Mutating a nanobody against a DUF86 domain-containing protein

A glutamate projected from one of the target's helices, and several side chains of the starting nanobody gathered around it. The target was a DUF86 domain-containing protein from Pseudonocardiaceae. All structures and effects on binding described here were computed, not measured.

Target sequence: MKRATPERLRDILEAANTAAQIRPSSRHEFDADLKAQLALTRLVEIIGEAANHVAPTVQQANSDVPWRAIIGMRHRITHGYFEMDLNALWQVLTVDLPEVLPRIEQILAEISAASAGHRADGRCAQEE

Starting nanobody: QVQLVESGGGLVQAGGSLRLSCAASGATSSLAAVTWFRQAPGKEREFVAAVWWNSGATTYLPSVKGRFTISRDNAKNTVYLQMSSLKPEDTAVYYCGGRGKDWNFGGFSTTYWGQGTQVTVSS

Here is the predicted structure of the unmutated complex.
């Protein structure tokens, strides 16, 4: 069964939450932790992949979100087999993603509320 | 170009309130978002709140939601962060950041930063 856009948005949020839980609290600890670096890079890839599958109509309706940057951020971080740009990865994890993820959460809530309203379309029921 | 200047920081007792201002000048219509970040001693910069320039949507760090309010005064090109119920954990330098519509991730985006304003919450 194909995942719908709300589930893709949930995938973004869940991967980002996992990344926040795994990320060392300091840049110094992050630089010394290869396991965290590799796991966080994979989580960034998962986020970009999920964003790439968000419906184009949803992306267009919410063009204030930088969808292309989210989808393509892995290319800024990985430079080959063993090479990660740790400055880029740290920037993405501590600034770029935290800035946009709450907006992603709002979009998911808006889509979910609209779908609930359309499914109840015979009654126009008010529901959270 | 967009320039951002923060003001309004200071020393306040726990439970108190402060209002930070971020005055924007220049090509402000090119902004996609204006965001408050904070950085406590020995910690990394942390997202606090954002206002999205065209939609007017606002977003918050969960730990400050309900205590902090971000708003924009279009006539003055100023973004405010109203902080209430302040806690010692809110002690940090607060930075205003602006994002152009040509965002990129990983430090290669068009980002405008202010110089920061210190907020100190005493117990």
């Amino acid at each position: 069964m194909k995942r719908a856009t709300p589930e893709r948005l949930r995938d973004i949020l869940e991967a980002a939450n996992t990344a926040a839980q795994i990320r060392p609290s300091s840049r110094h600890e992050f630089d010394a932790d290869l396991k965290a670096q590799l796991a966080l890079t994979r989580l960034v890839e998962i986020i970009g992949e999920a964003a790439n599958h968000v419906a184009p109509t949803v992306q267009q309706a919410n063009s204030d979100v930088p969808w292309r940057a989210i989808i393509g951020m892995r290319h800024r971080i990985t430079h080959g087999y063993f090479e990660m740009d740790l400055n880029a990865l740290w920037q993405v994890l501590t600034v770029d993603l935290p800035e946009v993820l709450p907006r992603i959460e709002q979009i998911l809530a808006e889509i979910s509320a609209a779908s609930a309203g359309h499914r109840a379309d015979g009654r126009c029921a008010q529901e959270e | 170009q967009v320039q951002l200047v923060e003001s309004g920081g200071g020393l306040v007792q726990a439970g108190g309130s402060l209002r930070l201002s971020c005055a924007a000048s220049g090509a402000t219509s090119s902004l996609a978002a204006v965001t408050w970040f904070r950085q406590a001693p020995g910690k990394e910069r942390e997202f606090v709140a954002a206002v999205w320039w065209n939609s007017g949507a606002t977003t918050y760090l969960p730990s400050v939601k309900g205590r902090f309010t971000i708003s924009r005064d279009n006539a003055k090109n100023t973004v405010y962060l109203q902080m209430s119920s302040l806690k010692p954990e809110d002690t940090a330098v607060y930075y205003c950041g602006g994002r152009g519509k040509d965002w990129n991730f990983g430090g290669f985006s068009t980002t405008y930063w202010g110089q920061g304003t210190q907020v100190t919450v005493s117990s």

Residues are numbered sequentially along each chain, not by an antibody scheme. The glutamate, target Glu99, met the binder's Thr35, Phe37, Phe47, Arg99 and Trp103. Nearby, Phe105 of the binder's CDR3 loop lay in a mostly hydrophobic pocket, while CDR2 faced target Asp64, Pro102, Arg103 and Gln106. Each mutant of the nanobody was compared with the baseline, the leading design at that point.

1. With W52H, S55R and T59E in CDR2, the mutant came out far behind in the prediction. Binder Trp52 had rested against target Asp64, Val100 and Arg103, Ser55 had hydrogen-bonded to Asp64, and Thr59 had touched Pro102 and Arg103. The new charges might have seemed to complement the target's, but no reliable complex emerged to reveal which mutation was responsible. The starting design remained the baseline.

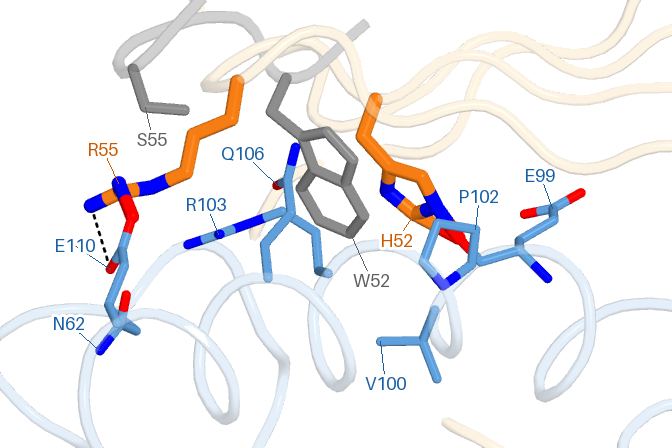
W52H and S55R near target Glu99, Val100, Pro102 and Arg103, with old side chains in gray, new ones in orange and target residues in blue. The close-ups each come from a single predicted structure, whose polar contacts are dashed; the text follows the consensus of the predictions, so the two can differ.

2. T58I, R99H and S109E put the mutant far ahead in the prediction. In CDR3, binder Ser109 had lacked a lasting partner, whereas Glu109 formed a salt bridge with target Arg76. Binder His99 gave up the arginine's salt bridges to target Asp96 and Glu99 but hydrogen-bonded to the latter, and binder Trp103 gained a hydrogen bond to Asp96. In CDR2, Ile58 kept the backbone bond to target Gln106. The new charge pair was a plausible cause, though untested alone. All three mutations entered the baseline.

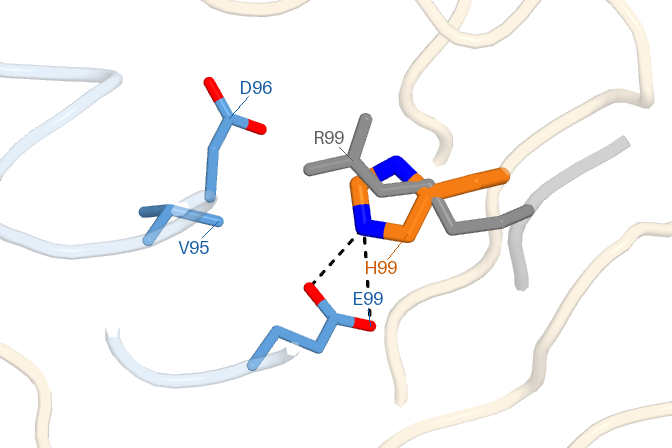
R99H beside target Val95, Asp96 and Glu99.

3. The CDR3 mutations F105V, G106L, G107S and E109S came out far behind in the prediction and were discarded. Binder Phe105 had occupied the pocket lined by target Pro66, Ala69, Ile70, Met73 and Val100, and Gly106 had bonded through its backbone to target Asp96. The mutant could not be placed with confidence. It had shrunk the pocket residue, replaced flexible glycines and removed the partner of target Arg76, any of which might have mattered.

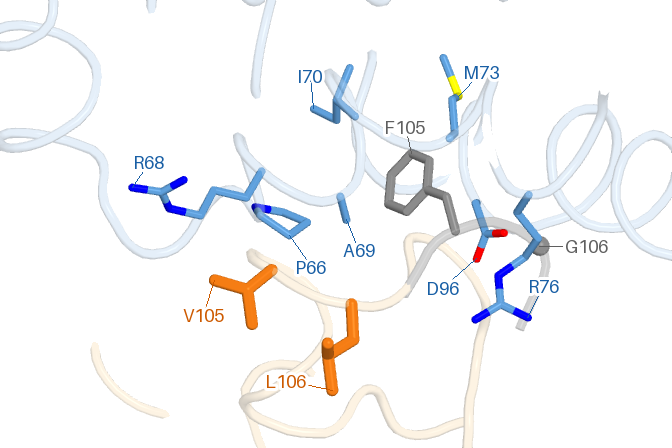
F105V and G106L laid onto the earlier pose, near target Pro66, Ala69, Ile70, Met73, Arg76 and Asp96.

4. Combining I58L, T59R, F105Y and G107A left the mutant far behind in the prediction, and the baseline stood. No dependable binding arrangement was found. In the old one, binder Arg59 would have brought a positive charge near target Arg103, and Tyr105 would have put a hydroxyl among mostly nonpolar side chains. Both were possible liabilities, as was adding a side chain to binder Gly107, which had grazed target Arg76 and Gln91.

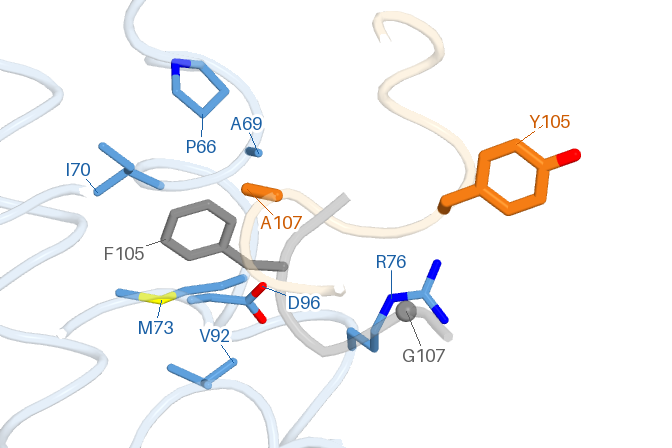
F105Y and G107A laid onto the earlier pose, near target Ala69, Ile70, Met73, Arg76 and Val92.

5. A33V, in CDR1, came out ahead in the prediction and joined the baseline. Binder Ala33 had made no persistent contact, while valine just reached target Glu99. The extra methyl groups may have filled space beside the glutamate or steadied the loop, though so light a contact did not fully explain the gain.

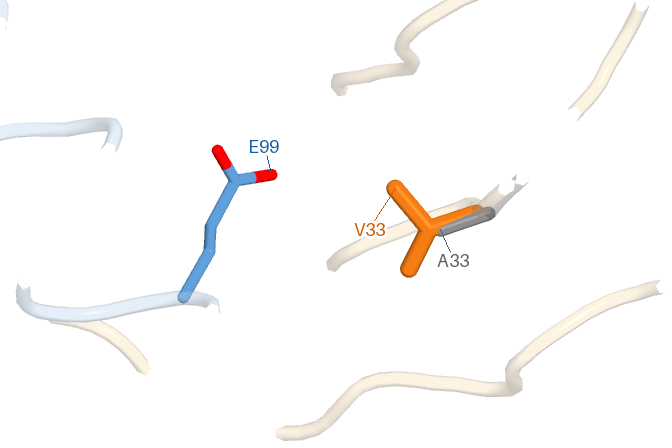
A33V next to target Glu99.

6. W103H alone, in CDR3, came out far behind in the prediction. Binder Trp103 had lain against target Pro66, Asp96 and Glu99 and hydrogen-bonded to Asp96. Histidine kept that bond but no longer covered Pro66 or Glu99, and binder Gly107 lost a backbone bond to target Gln91. The inference was that tryptophan's broad ring mattered beyond its hydrogen bond, and it stayed in the baseline.

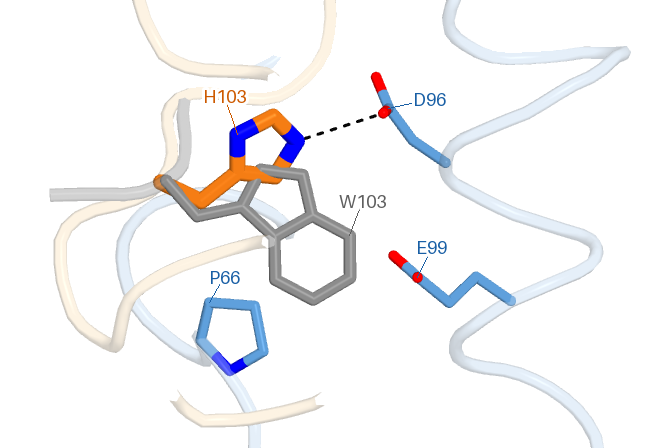
W103H with target Pro66, Asp96 and Glu99.

7. The mutant carrying T35N, W52E, I58N and G106R finished far behind in the prediction and was dropped. Binder Thr35 had hydrogen-bonded to target Glu99, while residue 58 and Gly106 had made backbone bonds to target Gln106 and Asp96. Without a trustworthy complex, their fate was unclear. One suspect was binder Glu52, which replaced a large ring with a negative charge near target Asp64.

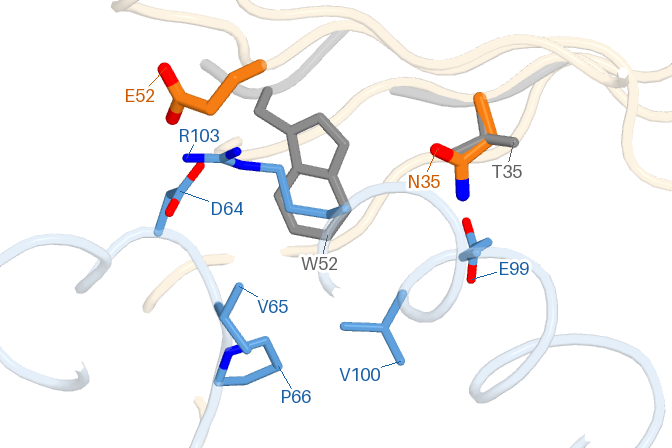
W52E and T35N laid onto the earlier pose, near target Asp64, Glu99, Val100 and Arg103.

8. N104Q, G106D, G107S and E109Q, all in CDR3, came out far behind in the prediction. The nanobody shifted, and the backbone bonds from its former glycines to target Asp96 and Gln91 disappeared. Neutral binder Gln109 could not keep the salt bridge to target Arg76, and binder Asp106 only brushed that arginine. Residue 104 stayed peripheral. The loop apparently no longer sat closely on the target, and nothing was kept.

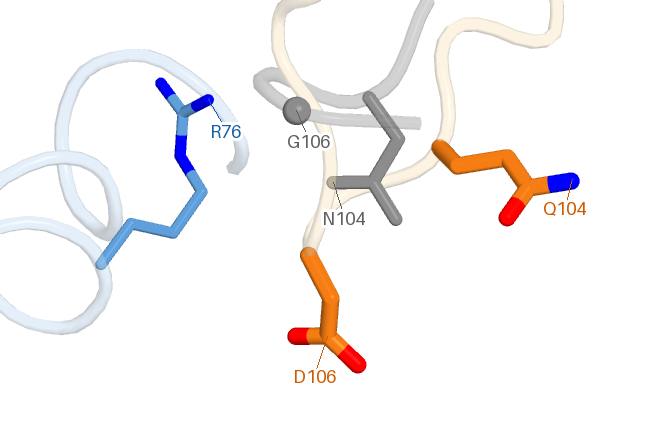
G106D and N104Q near target Arg76, with the old binder laid onto the new pose.

9. V33F, W52Y, I58V and G106Y, spread across the CDRs, also fell far behind in the prediction, leaving the baseline intact. The model found no convincing placement. Large rings had replaced binder Val33, beside target Glu99, and binder Gly106, beside target Asp96. Crowding was a reasonable guess, but it could not be separated from the CDR2 changes.

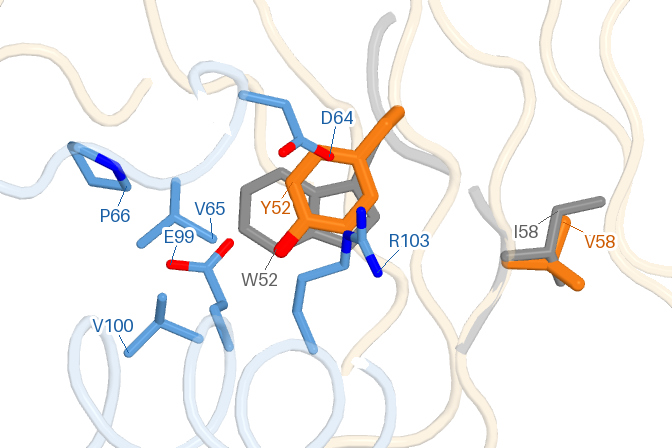
W52Y and I58V laid onto the earlier pose, near target Asp64, Val65, Val100 and Arg103.

10. S55A, in CDR2, came out about level in the prediction. Removing the hydroxyl cost the hydrogen bond to target Asp64. Binder Ala55 instead leaned on target Arg103 and made a backbone bond to target Gln106, while binder Ile58 lost its own bond to that glutamine. The exchanges seemed to cancel, and the baseline kept serine.

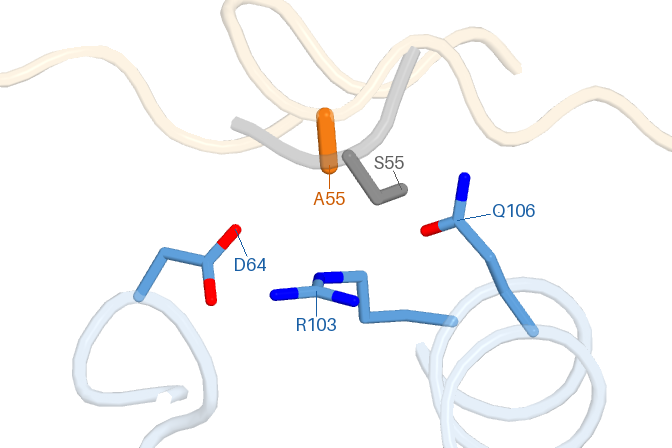
S55A with target Asp64, Arg103 and Gln106, the old binder laid onto the new pose.

11. T59S, also in CDR2, came out behind in the prediction. Binder Thr59 had touched target Pro102, Arg103 and Gln106, whereas serine reached only Pro102. Since both side chains carry a hydroxyl, threonine's methyl group probably supplied the better fit. Threonine was retained.

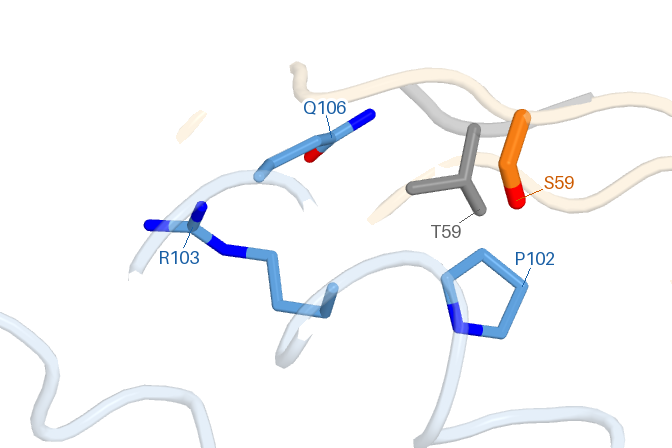
T59S beside target Pro102, Arg103 and Gln106.

12. Together, A57G, T59S, G106E and G107M landed far behind in the prediction and were set aside. Both shortened CDR2 residues lost contact with target Arg103. In CDR3, the glycines' replacements lost the backbone bonds to target Asp96 and Gln91, the nanobody moved, and binder Trp103 no longer bonded to Asp96. T59S had been unfavorable alone, so the larger drop suggested a further cost from the other mutations.

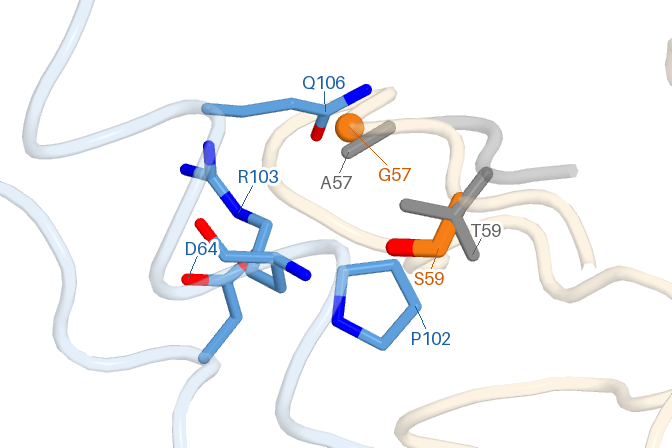
T59S and A57G near target Asp64, Pro102, Arg103 and Gln106.

13. W52Y, A57E, N104E and F105W came out behind in the prediction, and the baseline held. Binder Trp105 kept the pocket contacts and extended to target Val92 and Leu97. Binder Tyr52 left target Val100 but bonded to the backbone of target Glu99, and binder Glu104 remained marginal. Binder Glu57 still touched target Arg103 but sat close to target Glu110. That repulsion may have outweighed any benefit from the fuller pocket.

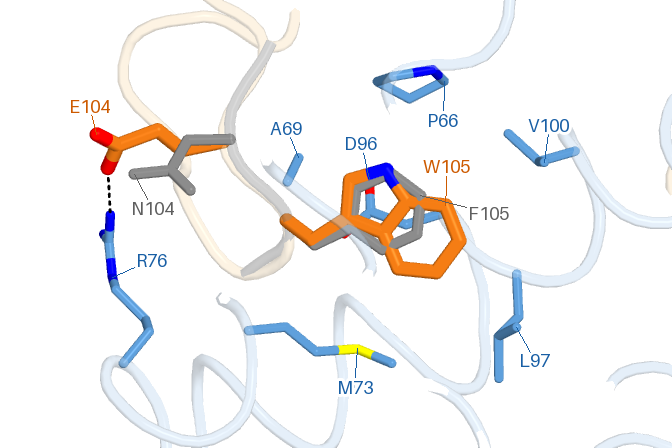
F105W and N104E with target Pro66, Ala69, Met73, Arg76, Leu97 and Val100.

14. S55A, I58T, H99R and G100P moved the mutant ahead in the prediction, and all four passed into the baseline. Binder Arg99 restored the salt bridges to target Asp96 and Glu99, now with binder Glu109 also present. Binder Ala55 again traded target Asp64 for Arg103 and Gln106, while binder Thr58 lacked the bond to Gln106. Binder Pro100 made no lasting contact but may have stiffened CDR3. S55A had been neutral alone, making the arginine and proline likelier contributors, though neither was isolated.

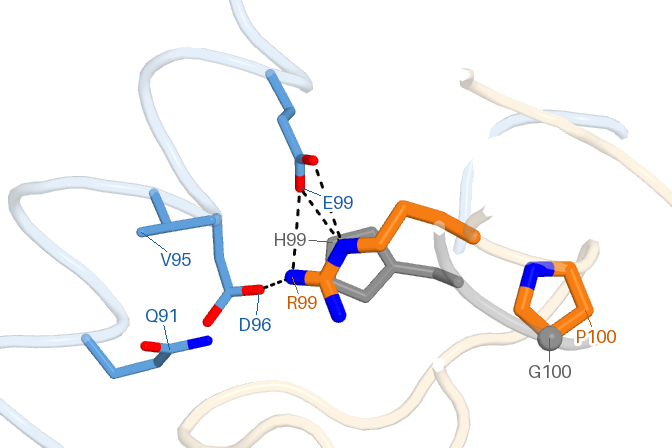
H99R and G100P near target Gln91, Val95, Asp96 and Glu99.

15. With W52D, T58I, R99K and F108H, the mutant came out behind in the prediction and was not adopted. Binder Lys99 preserved the arginine's salt bridges, and residue 58 still only skimmed target Pro102. Binder Asp52, however, lost the tryptophan's contacts and placed a like charge near target Asp64. Binder His108 lost the phenylalanine's hold on target Gln91 and Val95. These aromatic losses seemed the likeliest causes.

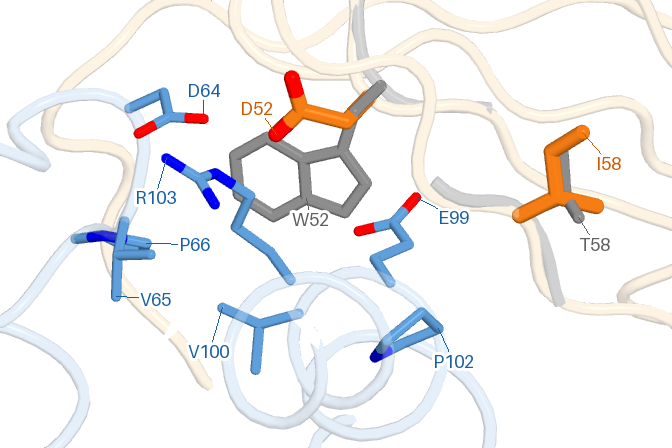
W52D and T58I near target Asp64, Val65, Val100, Pro102 and Arg103.

16. F105L ended roughly even with the baseline in the prediction. Binder Leu105 lost target Val92 and Val100 but still touched Pro66, Ala69, Ile70, Met73 and Asp96, and kept the backbone bond to target Arg76. The pocket apparently did not require an aromatic ring. Phenylalanine stayed in place.

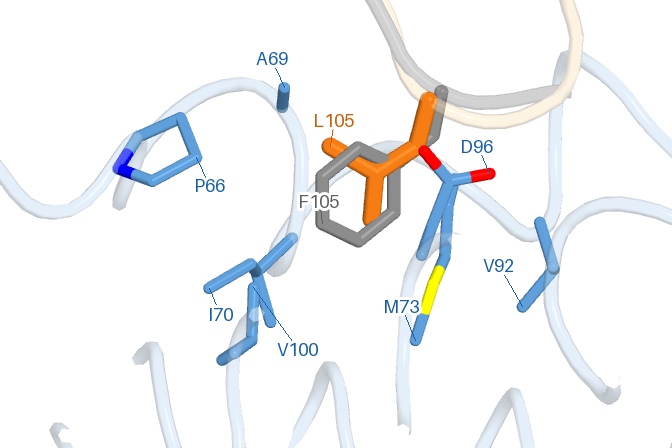
F105L among target Pro66, Ala69, Ile70, Met73, Val92 and Val100.

The best design overall was mutant 14, which came out far ahead of the start in the prediction and had a confidently modelled interface. With positions 58 and 99 back to their original residues, it differed by A33V, S55A, G100P and S109E.

Final nanobody: QVQLVESGGGLVQAGGSLRLSCAASGATSSLAVVTWFRQAPGKEREFVAAVWWNAGATTYLPSVKGRFTISRDNAKNTVYLQMSSLKPEDTAVYYCGGRPKDWNFGGFETTYWGQGTQVTVSS

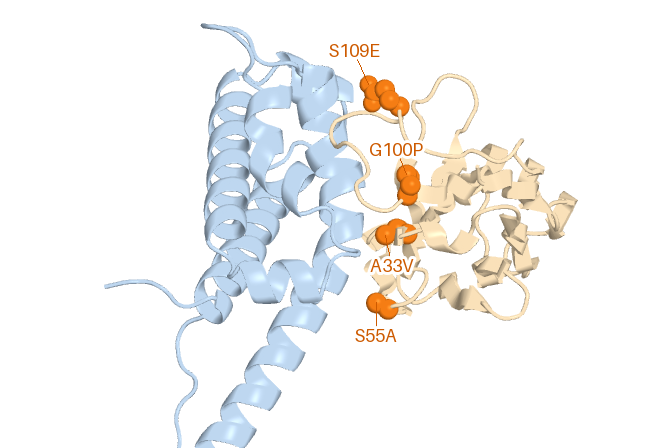
The final complex, with the target in pale blue, the binder in pale orange and side chains that differ from the start as orange spheres.

The predictions favored a binder that answered this target's charges while covering the nonpolar surface between them. Target Asp96 and Glu99 suited a positive side chain at binder position 99, although histidine was tolerated, and target Arg76 suited glutamate at position 109. Binder Val33 and Thr35 flanked target Glu99, while framework Phe37 and Phe47 covered target Val95. In CDR3, the predictions favored tryptophan at 103 and a sizable hydrophobic residue, phenylalanine or leucine, at 105. Threonine was preferred to serine at 59. Binder Trp52 and Phe108 also appeared worth keeping, though they were changed only in combinations.

The predictions argued against shrinking binder Trp103 and against acids at binder positions 52 and 57, near target Asp64 and Glu110. Every mutant that replaced binder Gly106 or Gly107 came out far behind. Each carried other mutations too, but the pattern favored keeping both glycines, whose backbone lay close enough to hydrogen-bond with the target.